# A nanobody on a PAS domain-containing protein

## How the starting design sits

The target is a PAS domain-containing protein from Alphaproteobacteria; the sequence below may be one domain of it. The binder is a nanobody (VHH) of 122 residues. Both chains are numbered sequentially from their first residue, so binder positions do not follow an antibody numbering scheme.

Target sequence: MANETAAQFSERRMVGRALARWDALRGERRFPNRADCEAFGESGLADNMFLIEVTRNEDHDEVVSSGPTFRSALAIDPVGRKAMKVLPSATERGLSFCRVAAELKKPVADVGQFTNARGEEVLYRSILLPLSDDQENINYLLGAFSYKVAA

Starting design: QVQLAESGGGLVQAGGSLRLSCAASGRTSSLDFMGWFRQAPGKERDFVAGIILISGNTYYADSVKGRFTITRDNYKNTLYLQMDSLKPEDTAVYYCKGFLFDSSRYSVSEVWGQGTLVTVSS

Modelled complex:
């Protein structure tokens, strides 16, 4: 209530805004494509966004761009790193939601906490939003991330 | 509602093998992921292995790669964990876990089994 749950409930708007924009951009298609991603940057959400390239080689799914919020939460630069090494779902739960979202072909939200590279305890909300250039295979995941450093 | 029931735990000597089963019942078509977690005495629950049900792709914790194999029987809705080359460090209560994806809220909810004890003696 006043402890962990208050922090967890206080920042769900960013994820909801990202999901609503994703849904609007895809229209009647199953997914937005990579090019539609530029419209996300123009929506005022750019600071909270990051992008993962999804590959056939699971070891190679990679963060290819990131706004400052994800970088600040991790206290390291995630760009160029494997998604399974930097996503909190992978590092804390042993399960990469990147692969879940890509294989289910659906948005996947996450709520949790982790200790970042500076030793700070981070409470976060995130969502992974699938993108597809061919409307069959997911080749990118667009992430939205918000967080608070726990007291 | 989905229910998970583990079985196959027991006492085994180091170097030995065990096969755990997790039977899923109820609305099993709503499951998107199944996996195994374990909790050693006085420790937190740790991920062991998992499978994405639609693709069949599997994932393993580093501590068990090459020794444990996760498989699934689609007809029986049963998840298996073959544990080979067991070590005393593998002693724990093993839990089966499922994730259900709620497409209306884009959220994942969890369901747990009751656990099955594995003891590896030297």
């Amino acid at each position: 209530m006043a402890n962990e749950t208050a922090a967890q409930f206080s920042e769900r708007r960013m994820v909801g805004r990202a999901l609503a924009r994703w849904d609007a951009l895809r229209g009647e298609r199953r997914f937005p494509n990579r090019a539609d991603c530029e419209a996300f940057g123009e929506s005022g959400l750019a600071d909270n966004m990051f992008l993962i390239e999804v590959t056939r080689n699971e070891d190679h799914d990679e963060v290819v761009s990131s706004g400052p919020t994800f970088r600040s939460a991790l206290a390291i630069d995630p760009v160029g790193r494997k998604a399974m090494k930097v996503l909190p779902s992978a590092t804390e739960r042993g399960l990469s939601f990147c692969r879940v979202a890509a294989e289910l072909k659906k948005p996947v939200a996450d709520v949790g906490q982790f200790t970042n590279a500076r030793g700070e305890e981070v409470l976060y909300r995130s969502i992974l939003l699938p993108l597809s250039d061919d409307q069959e295979n997911i080749n990118y995941l667009l992430g939205a991330f918000s967080y608070k450093v726990a007291a | 509602q989905v229910q998970l029931a583990e079985s196959g735990g027991g006492l085994v000597q180091a170097g030995g093998s065990l096969r755990l089963s997790c039977a899923a019942s109820g609305r099993t078509s709503s499951l998107d992921f199944m996996g195994w977690f374990r909790q050693a005495p006085g420790k937190e629950r740790d991920f062991v292995a998992g499978i994405i049900l639609i693709s069949g792709n599997t994932y393993y914790a580093d501590s068990v790669k090459g020794r444990f194999t996760i498989t699934r029987d689609n007809y029986k809705n049963t998840l298996y964990l073959q544990m080979d080359s067991l070590k005393p460090e593998d002693t724990a209560v093993y839990y089966c876990k499922g994730f259900l994806f709620d497409s209306s809220r884009y959220s994942v909810s969890e369901v747990w089994g009751q656990g099955t004890l594995v003891t590896v003696s030297s």

All structures and binding outcomes here are computational estimates from modelled interfaces; nothing has been measured.

The modelled site centres on a target helix, with Arg99, Val100, Glu103 and Leu104 facing the binder, and on the loop and strand that follow, from Lys105 to Ala109. In CDR1, binder Asp32 lies against Leu104 and Phe33 against Leu95. In CDR2, Ile52 covers Val100 and Glu103, while Ser55, Asn57 and Tyr59 all hydrogen-bond to Glu103. In CDR3, Phe99 meets Leu95, and Phe101 sits among Leu104, Lys106 and Val108. Tyr106 touches Leu19 and Pro107 and pairs backbone to backbone with Ala109, and Glu110 forms a salt bridge with Arg93. Framework Phe47 rests on Gly94.

## The aromatic side chains of CDR3

The first design carries p.Phe99Leu/p.Phe101Met/p.Tyr106His, all in CDR3. The modelled interface deteriorates, and the starting design remains the working design. Before the change, the three aromatic rings cover Leu95, the Leu104–Lys106–Val108 patch, and Leu19 with Pro107. Afterwards the model cannot place the binder reliably, so no new contacts can be read. Two flexible aliphatic chains and a more polar ring probably cover these greasy surfaces less well, though the three mutations cannot be separated.

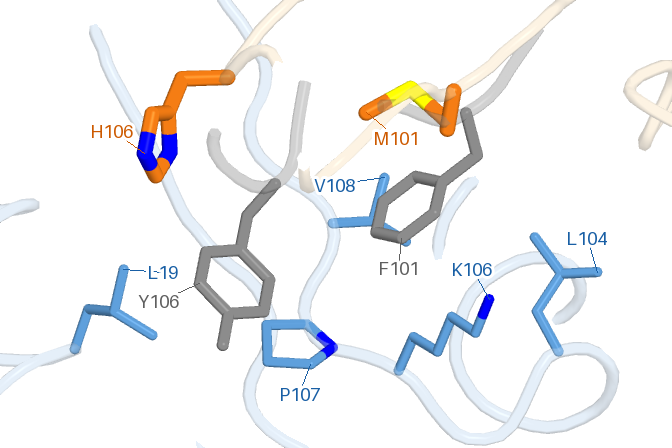
*Close-up of p.Tyr106His and p.Phe101Met laid onto the earlier design's pose, with old side chains in gray, new ones in orange, and target residues Leu19, Leu104, Lys106, Pro107 and Val108 in blue. Dashes in these pictures mark polar contacts in a single prediction; a bond that most other predictions lack is treated as absent in the text.*

The next design combines p.Phe33Tyr in CDR1, p.Asn57Gly in CDR2 and p.Phe101Trp in CDR3. It is predicted to diminish binding, and the working design is unchanged. Phe33 had rested on target Leu95, Asn57 had hydrogen-bonded to Glu103, and Phe101 had filled the patch around Leu104. The variant has no dependable pose. Glycine has no side chain with which to keep the Glu103 hydrogen bond, which may contribute, but the shares of the tyrosine and the larger tryptophan remain unknown.

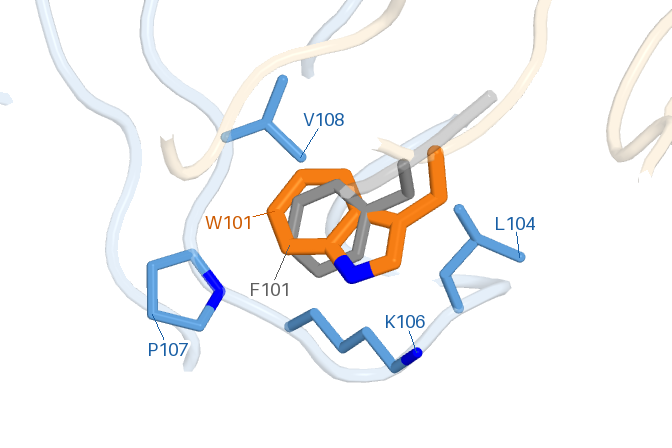
*Close-up of p.Phe101Trp with target residues Leu104, Lys106, Pro107 and Val108.*

## CDR2 against the helix

A single mutation, p.Asn57Asp, comes next. Its predicted effect is negative, and the working design stays as it was. Asn57 is neutral and both touches and hydrogen-bonds to target Glu103. Aspartate is similar in size but negatively charged, so it probably meets Glu103 as a like charge. The model no longer settles on a clear pose, and because nothing else changed, the loss belongs to this mutation.

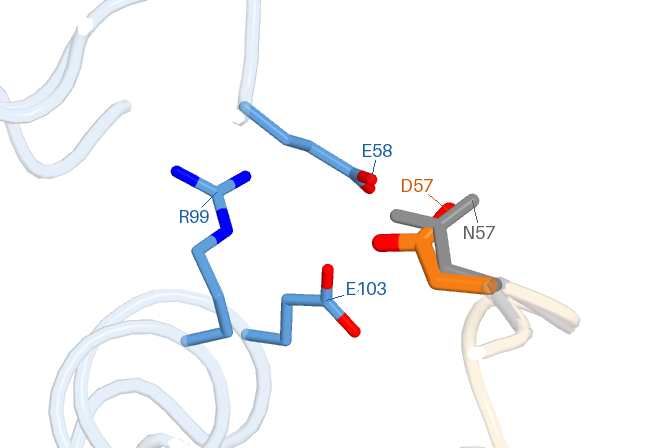
*Close-up of p.Asn57Asp laid onto the earlier design's pose, with target residues Glu58, Arg99 and Glu103.*

p.Gly56Arg, also alone, changes the neighbouring CDR2 residue. The modelled interface improves, and this becomes the working design. Neither Gly56 nor Arg56 makes a steady contact with the target; instead, the whole pose shifts. Binder Asp32 gains a salt bridge with Lys106, Ile52 reaches Leu104, and Phe101 moves onto Phe97, giving up Leu104 and Lys106. Tyr106 leaves Pro107. The benefit seems to come through the new pose, but the contacts do not show how the arginine brings it about.

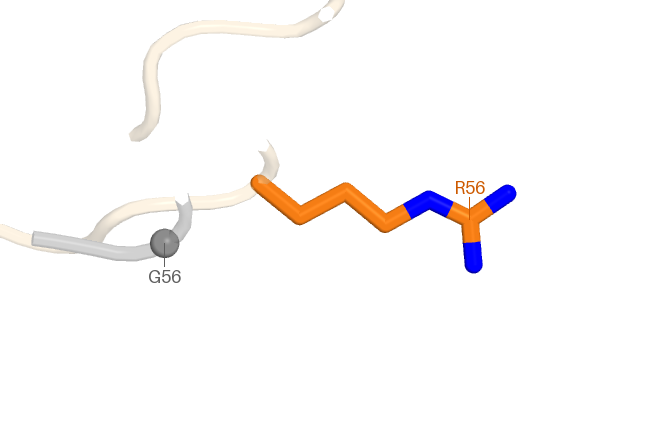
*Close-up of p.Gly56Arg, with no target residue close enough to be drawn.*

The following design carries p.Tyr59Lys at the far end of CDR2. The modelled interface deteriorates sharply, and the mutation is not kept. In the working design Tyr59 lies across target Glu58, Arg99 and Glu103 and hydrogen-bonds to Glu103. With lysine there is no reliable pose. A likely problem is the positive charge placed beside Arg99, which may outweigh any attraction to the nearby glutamates.

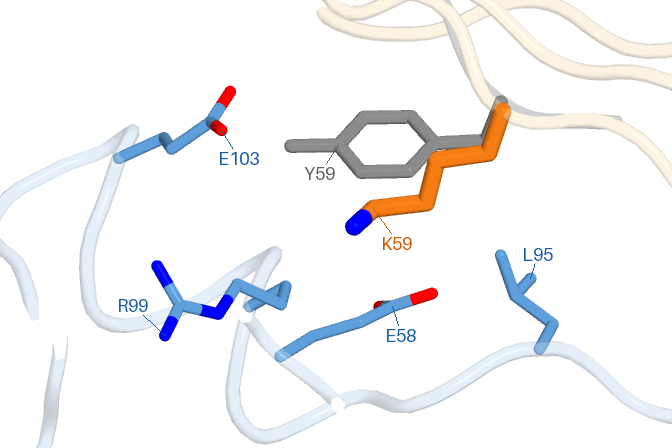
*Close-up of p.Tyr59Lys laid onto the earlier design's pose, with target residues Glu58, Leu95, Arg99 and Glu103.*

## CDR3 with its neighbouring loops

The next design joins p.Met34Leu in CDR1, p.Ile54Val in CDR2 and p.Tyr106Gly in CDR3. The predicted effect is positive, and all three mutations enter the working design. Position 34 has no steady target contact before or after. Val54 settles against Leu104, which Ile54 only grazed. Tyr106 had covered Arg12, Val15, Gly16 and Leu19, with a hydrogen bond from its backbone to Arg125; Gly106 leaves only faint contacts. Elsewhere, Ser103 now meets Lys106 and Val108 meets Ala109. These small gains may offset the lost ring, but the contacts do not fully explain the improvement or say which mutation earns it.

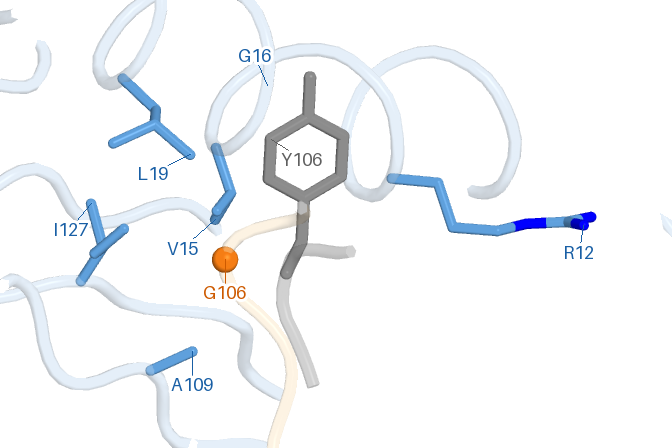
*Close-up of p.Tyr106Gly with target residues Arg12, Val15, Gly16, Leu19, Ala109 and Ile127.*

p.Ser55Glu/p.Lys97Trp/p.Ser103Trp spans CDR2 and CDR3. It is predicted to diminish binding strongly, and the working design holds. Ser55 had hydrogen-bonded to target Glu103, Lys97 had stood near the like-charged Arg93, and Ser103 had nestled against Lys106 and Pro107. No confident placement survives the change. Glu55 probably repels Glu103, but two bulky tryptophans arrive at the same time, so the blame cannot be divided.

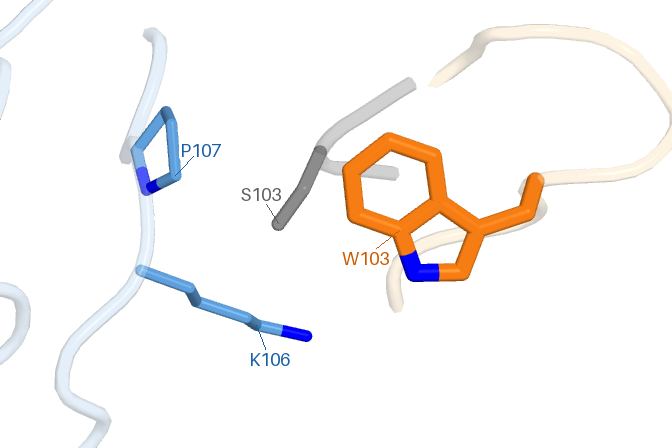
*Close-up of p.Ser103Trp laid onto the earlier design's pose, with target residues Lys106 and Pro107.*

Next come p.Ile52Ala in CDR2 and p.Ser107Phe/p.Glu110Asp in CDR3. The modelled interface deteriorates severely, and none of the three is carried forward. Ile52 had covered Val100, Glu103 and Leu104, Ser107 had made slight contact with Ala109, and Glu110 had held a salt bridge with Arg93. The new pose is too uncertain to interpret. Alanine offers less surface to the helix, and aspartate, though still negative, is shorter than glutamate; either may matter, as may the added phenylalanine.

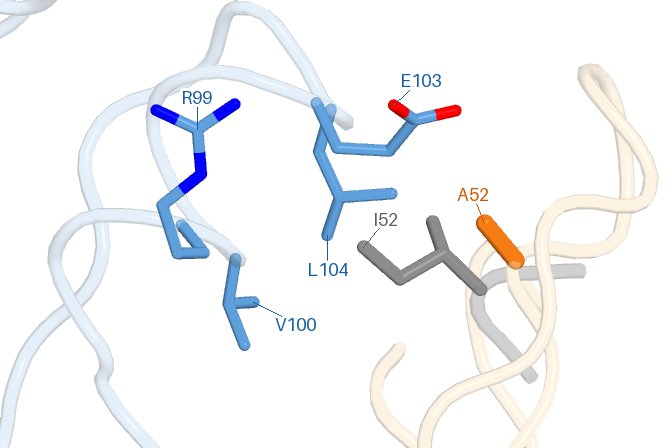
*Close-up of p.Ile52Ala with target residues Arg99, Val100, Glu103 and Leu104.*

The design with p.Phe99Met/p.Val108Tyr stays within CDR3. Its predicted effect is strongly negative, and the working design does not change. Phe99 had been in contact with target Leu95 and Phe97, while Val108 had rested on Ala109. Neither replacement can be placed with confidence. Losing an aromatic ring beside Phe97 is a plausible cost, although the much larger side chain at position 108 could be equally to blame.

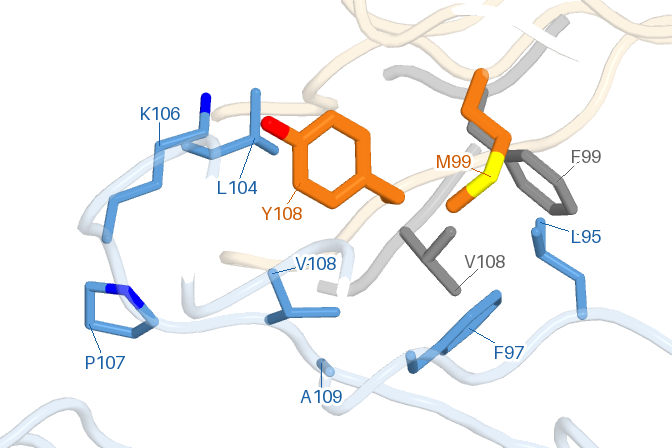
*Close-up of p.Val108Tyr and p.Phe99Met laid onto the earlier design's pose, with target residues Leu95, Phe97, Leu104, Lys106, Pro107, Val108 and Ala109.*

## CDR1 and the Leu104–Lys106 stretch

p.Asp32Val/p.Phe33Met alters two adjacent CDR1 residues. It is predicted to diminish binding by a wide margin, so both original residues remain. Asp32 had touched Leu104 and formed a salt bridge with Lys106; Phe33 had covered Leu95. The variant's pose is unreliable. Valine cannot replace the charge that pairs with Lys106, which probably hurts, but the exchange at Phe33 is not separated from it.

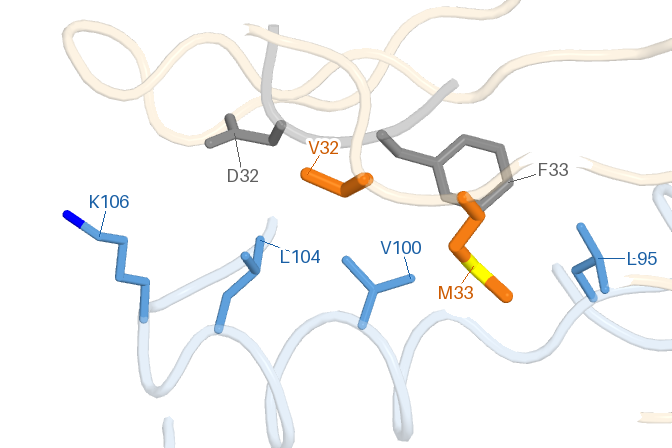
*Close-up of p.Asp32Val and p.Phe33Met with target residues Leu95, Val100, Leu104 and Lys106.*

Another design pairs p.Asp32Gly in CDR1 with p.Ser103Leu/p.Arg105Lys in CDR3. Again the modelled interface deteriorates heavily, and the working design is retained. Asp32 had held Lys106, Ser103 had lain against Lys106 and Pro107, and Arg105 had only brushed Leu19. No clear pose emerges. Glycine, like valine, removes the negative charge opposite Lys106, a likely part of the loss, while the effects of the two CDR3 mutations stay open.

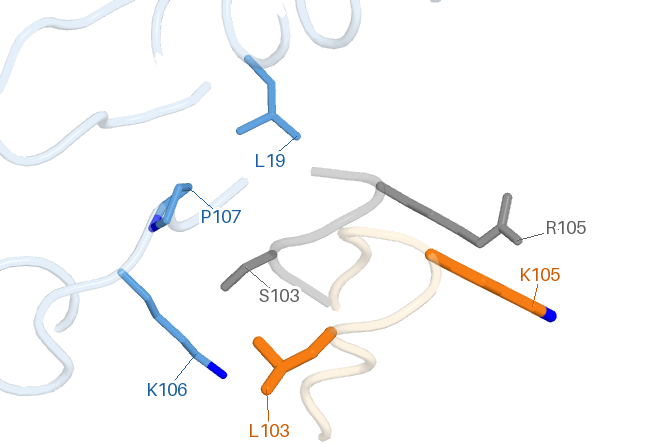
*Close-up of p.Ser103Leu and p.Arg105Lys laid onto the earlier design's pose, with target residues Leu19, Lys106 and Pro107.*

## CDR2 and CDR3 together

The next design has p.Ser55Arg in CDR2 and p.Ser104Tyr/p.Gly106Ala in CDR3. The predicted effect is strongly negative, and the mutations are dropped. Here the pose can be read, and it has shifted. Arg55 has no steady target contact where Ser55 had hydrogen-bonded to Glu103; Tyr104 and Ala106 make none either. Val54 loses Leu104, Tyr59 loses Glu58 and Ser103 loses Lys106. The lost contacts fit the result, but do not reveal which mutation starts the shift.

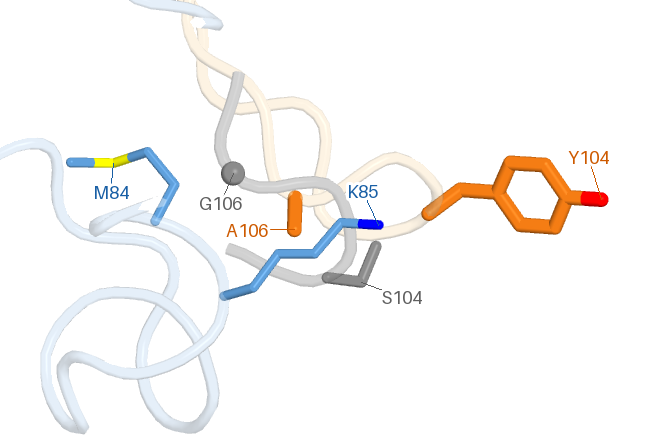
*Close-up of p.Gly106Ala and p.Ser104Tyr, the old binder laid onto the new pose, with target residues Met84 and Lys85.*

p.Tyr59Ile/p.Gly106Tyr follows. The modelled interface improves, and both mutations join the working design. Ile59 keeps its contact with target Arg99 but loses Glu58, Glu103 and the hydrogen bond. Tyr106 again covers Arg12, Val15, Gly16 and Leu19, and its backbone hydrogen-bonds to Arg125. Phe37 gains Gly94 and Leu95, and the backbone of Arg105 bonds to Arg12. Against this, Phe47 leaves Gly94, Val54 leaves Leu104 and Ser55 loses Glu103. The restored aromatic surface may tip the balance, though the pair is not separated.

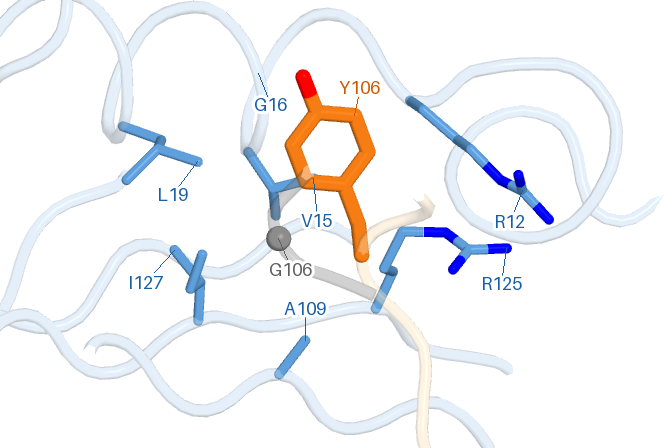
*Close-up of p.Gly106Tyr with target residues Arg12, Val15, Gly16, Leu19, Ala109, Arg125 and Ile127.*

The next design combines p.Leu34Met in CDR1, p.Ile52Ser in CDR2 and p.Glu110Arg in CDR3. It is predicted to boost binding by a large margin and becomes the working design. Position 34 still lacks a steady contact. Ile52 had covered Val100, Glu103 and Leu104; Ser52 touches only Glu103, but its side chain hydrogen-bonds to that residue's backbone. Glu110 gives up its salt bridge with Arg93, and Arg110 instead hydrogen-bonds to the backbone of Ala90 and lies on Phe97. The pose shifts, bringing Phe33 to Glu103, Phe37 to Glu92 and Glu44 to Arg93, while Phe33 loses Leu95, Phe37 loses Gly94 and Phe99 loses Phe97. New polar contacts probably help, but no single mutation can take the credit.

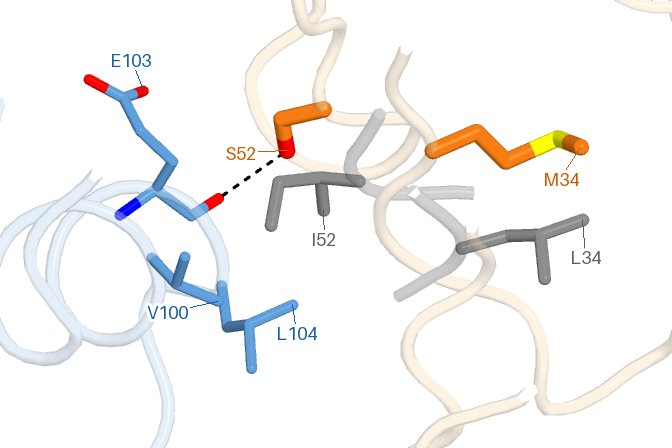
*Close-up of p.Ile52Ser and p.Leu34Met with target residues Val100, Glu103 and Leu104.*

p.Ile59Tyr/p.Phe99Leu/p.Tyr106Gly touches CDR2 and CDR3. The modelled interface deteriorates greatly, and the working design stands. Ile59 had sat on Glu58 and Arg99, Phe99 on Leu95 and Val100, and Tyr106 on Leu19 and Pro107 with a backbone pairing to Ala109. The variant yields no dependable pose. Removing two aromatic rings at once probably strips away much nonpolar cover, but the separate contributions are unresolved.

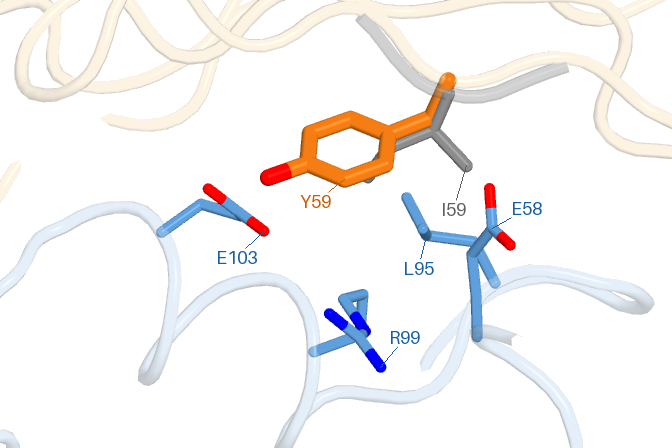
*Close-up of p.Ile59Tyr laid onto the earlier design's pose, with target residues Glu58, Leu95, Arg99 and Glu103.*

## The final design

The best design overall is the one that introduced Ser52 and Arg110. It differs from the starting design by p.Ile52Ser/p.Ile54Val/p.Gly56Arg/p.Tyr59Ile/p.Glu110Arg; positions 34 and 106 have returned to their original residues. Its predicted binding is far better than that of the starting design, and its modelled interface is confident.

Final design: QVQLAESGGGLVQAGGSLRLSCAASGRTSSLDFMGWFRQAPGKERDFVAGISLVSRNTIYADSVKGRFTITRDNYKNTLYLQMDSLKPEDTAVYYCKGFLFDSSRYSVSRVWGQGTLVTVSS

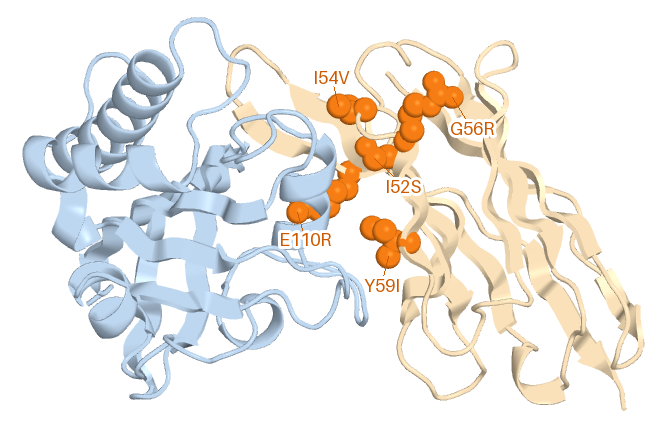
*The whole final complex, with the target in pale blue, the binder in pale orange, and the side chains that differ from the start as orange spheres.*

## What this target wants from a binder

The predictions favor small, neutral, polar CDR2 side chains around target Glu103. Ser52, Ser55 and Asn57 all hydrogen-bond there in the final model. Aspartate at 57 is unfavorable on its own; both charged replacements at 55 fail, but only in combinations. At position 59, lysine is clearly disfavored, while tyrosine and isoleucine each appear in a working design. Arg56 helps by itself without touching the target, a reminder that a mutation can act through the pose.

Asp32 suits Lys106 through opposite charge, and both uncharged replacements accompany large losses. Arg93 likewise meets acidic framework residues, Glu44 and Asp46, in the final model. That may be why Glu110 can be given up, with Arg110 turning to Ala90 and Phe97.

Aromatic side chains are the safer choice at 33, 99 and 101, which serve the nonpolar surface around Leu95 and Val100 and the neighbouring Lys106. Every replacement tried there loses ground, always alongside other mutations. Position 106 depends more on its surroundings: glycine appears in one improved design and one much poorer one, while the final design has tyrosine against Leu19 and Pro107. Large side chains at 103, 104, 107 and 108 are best treated with caution, since they appear only in designs that lose predicted binding, though none was tested alone.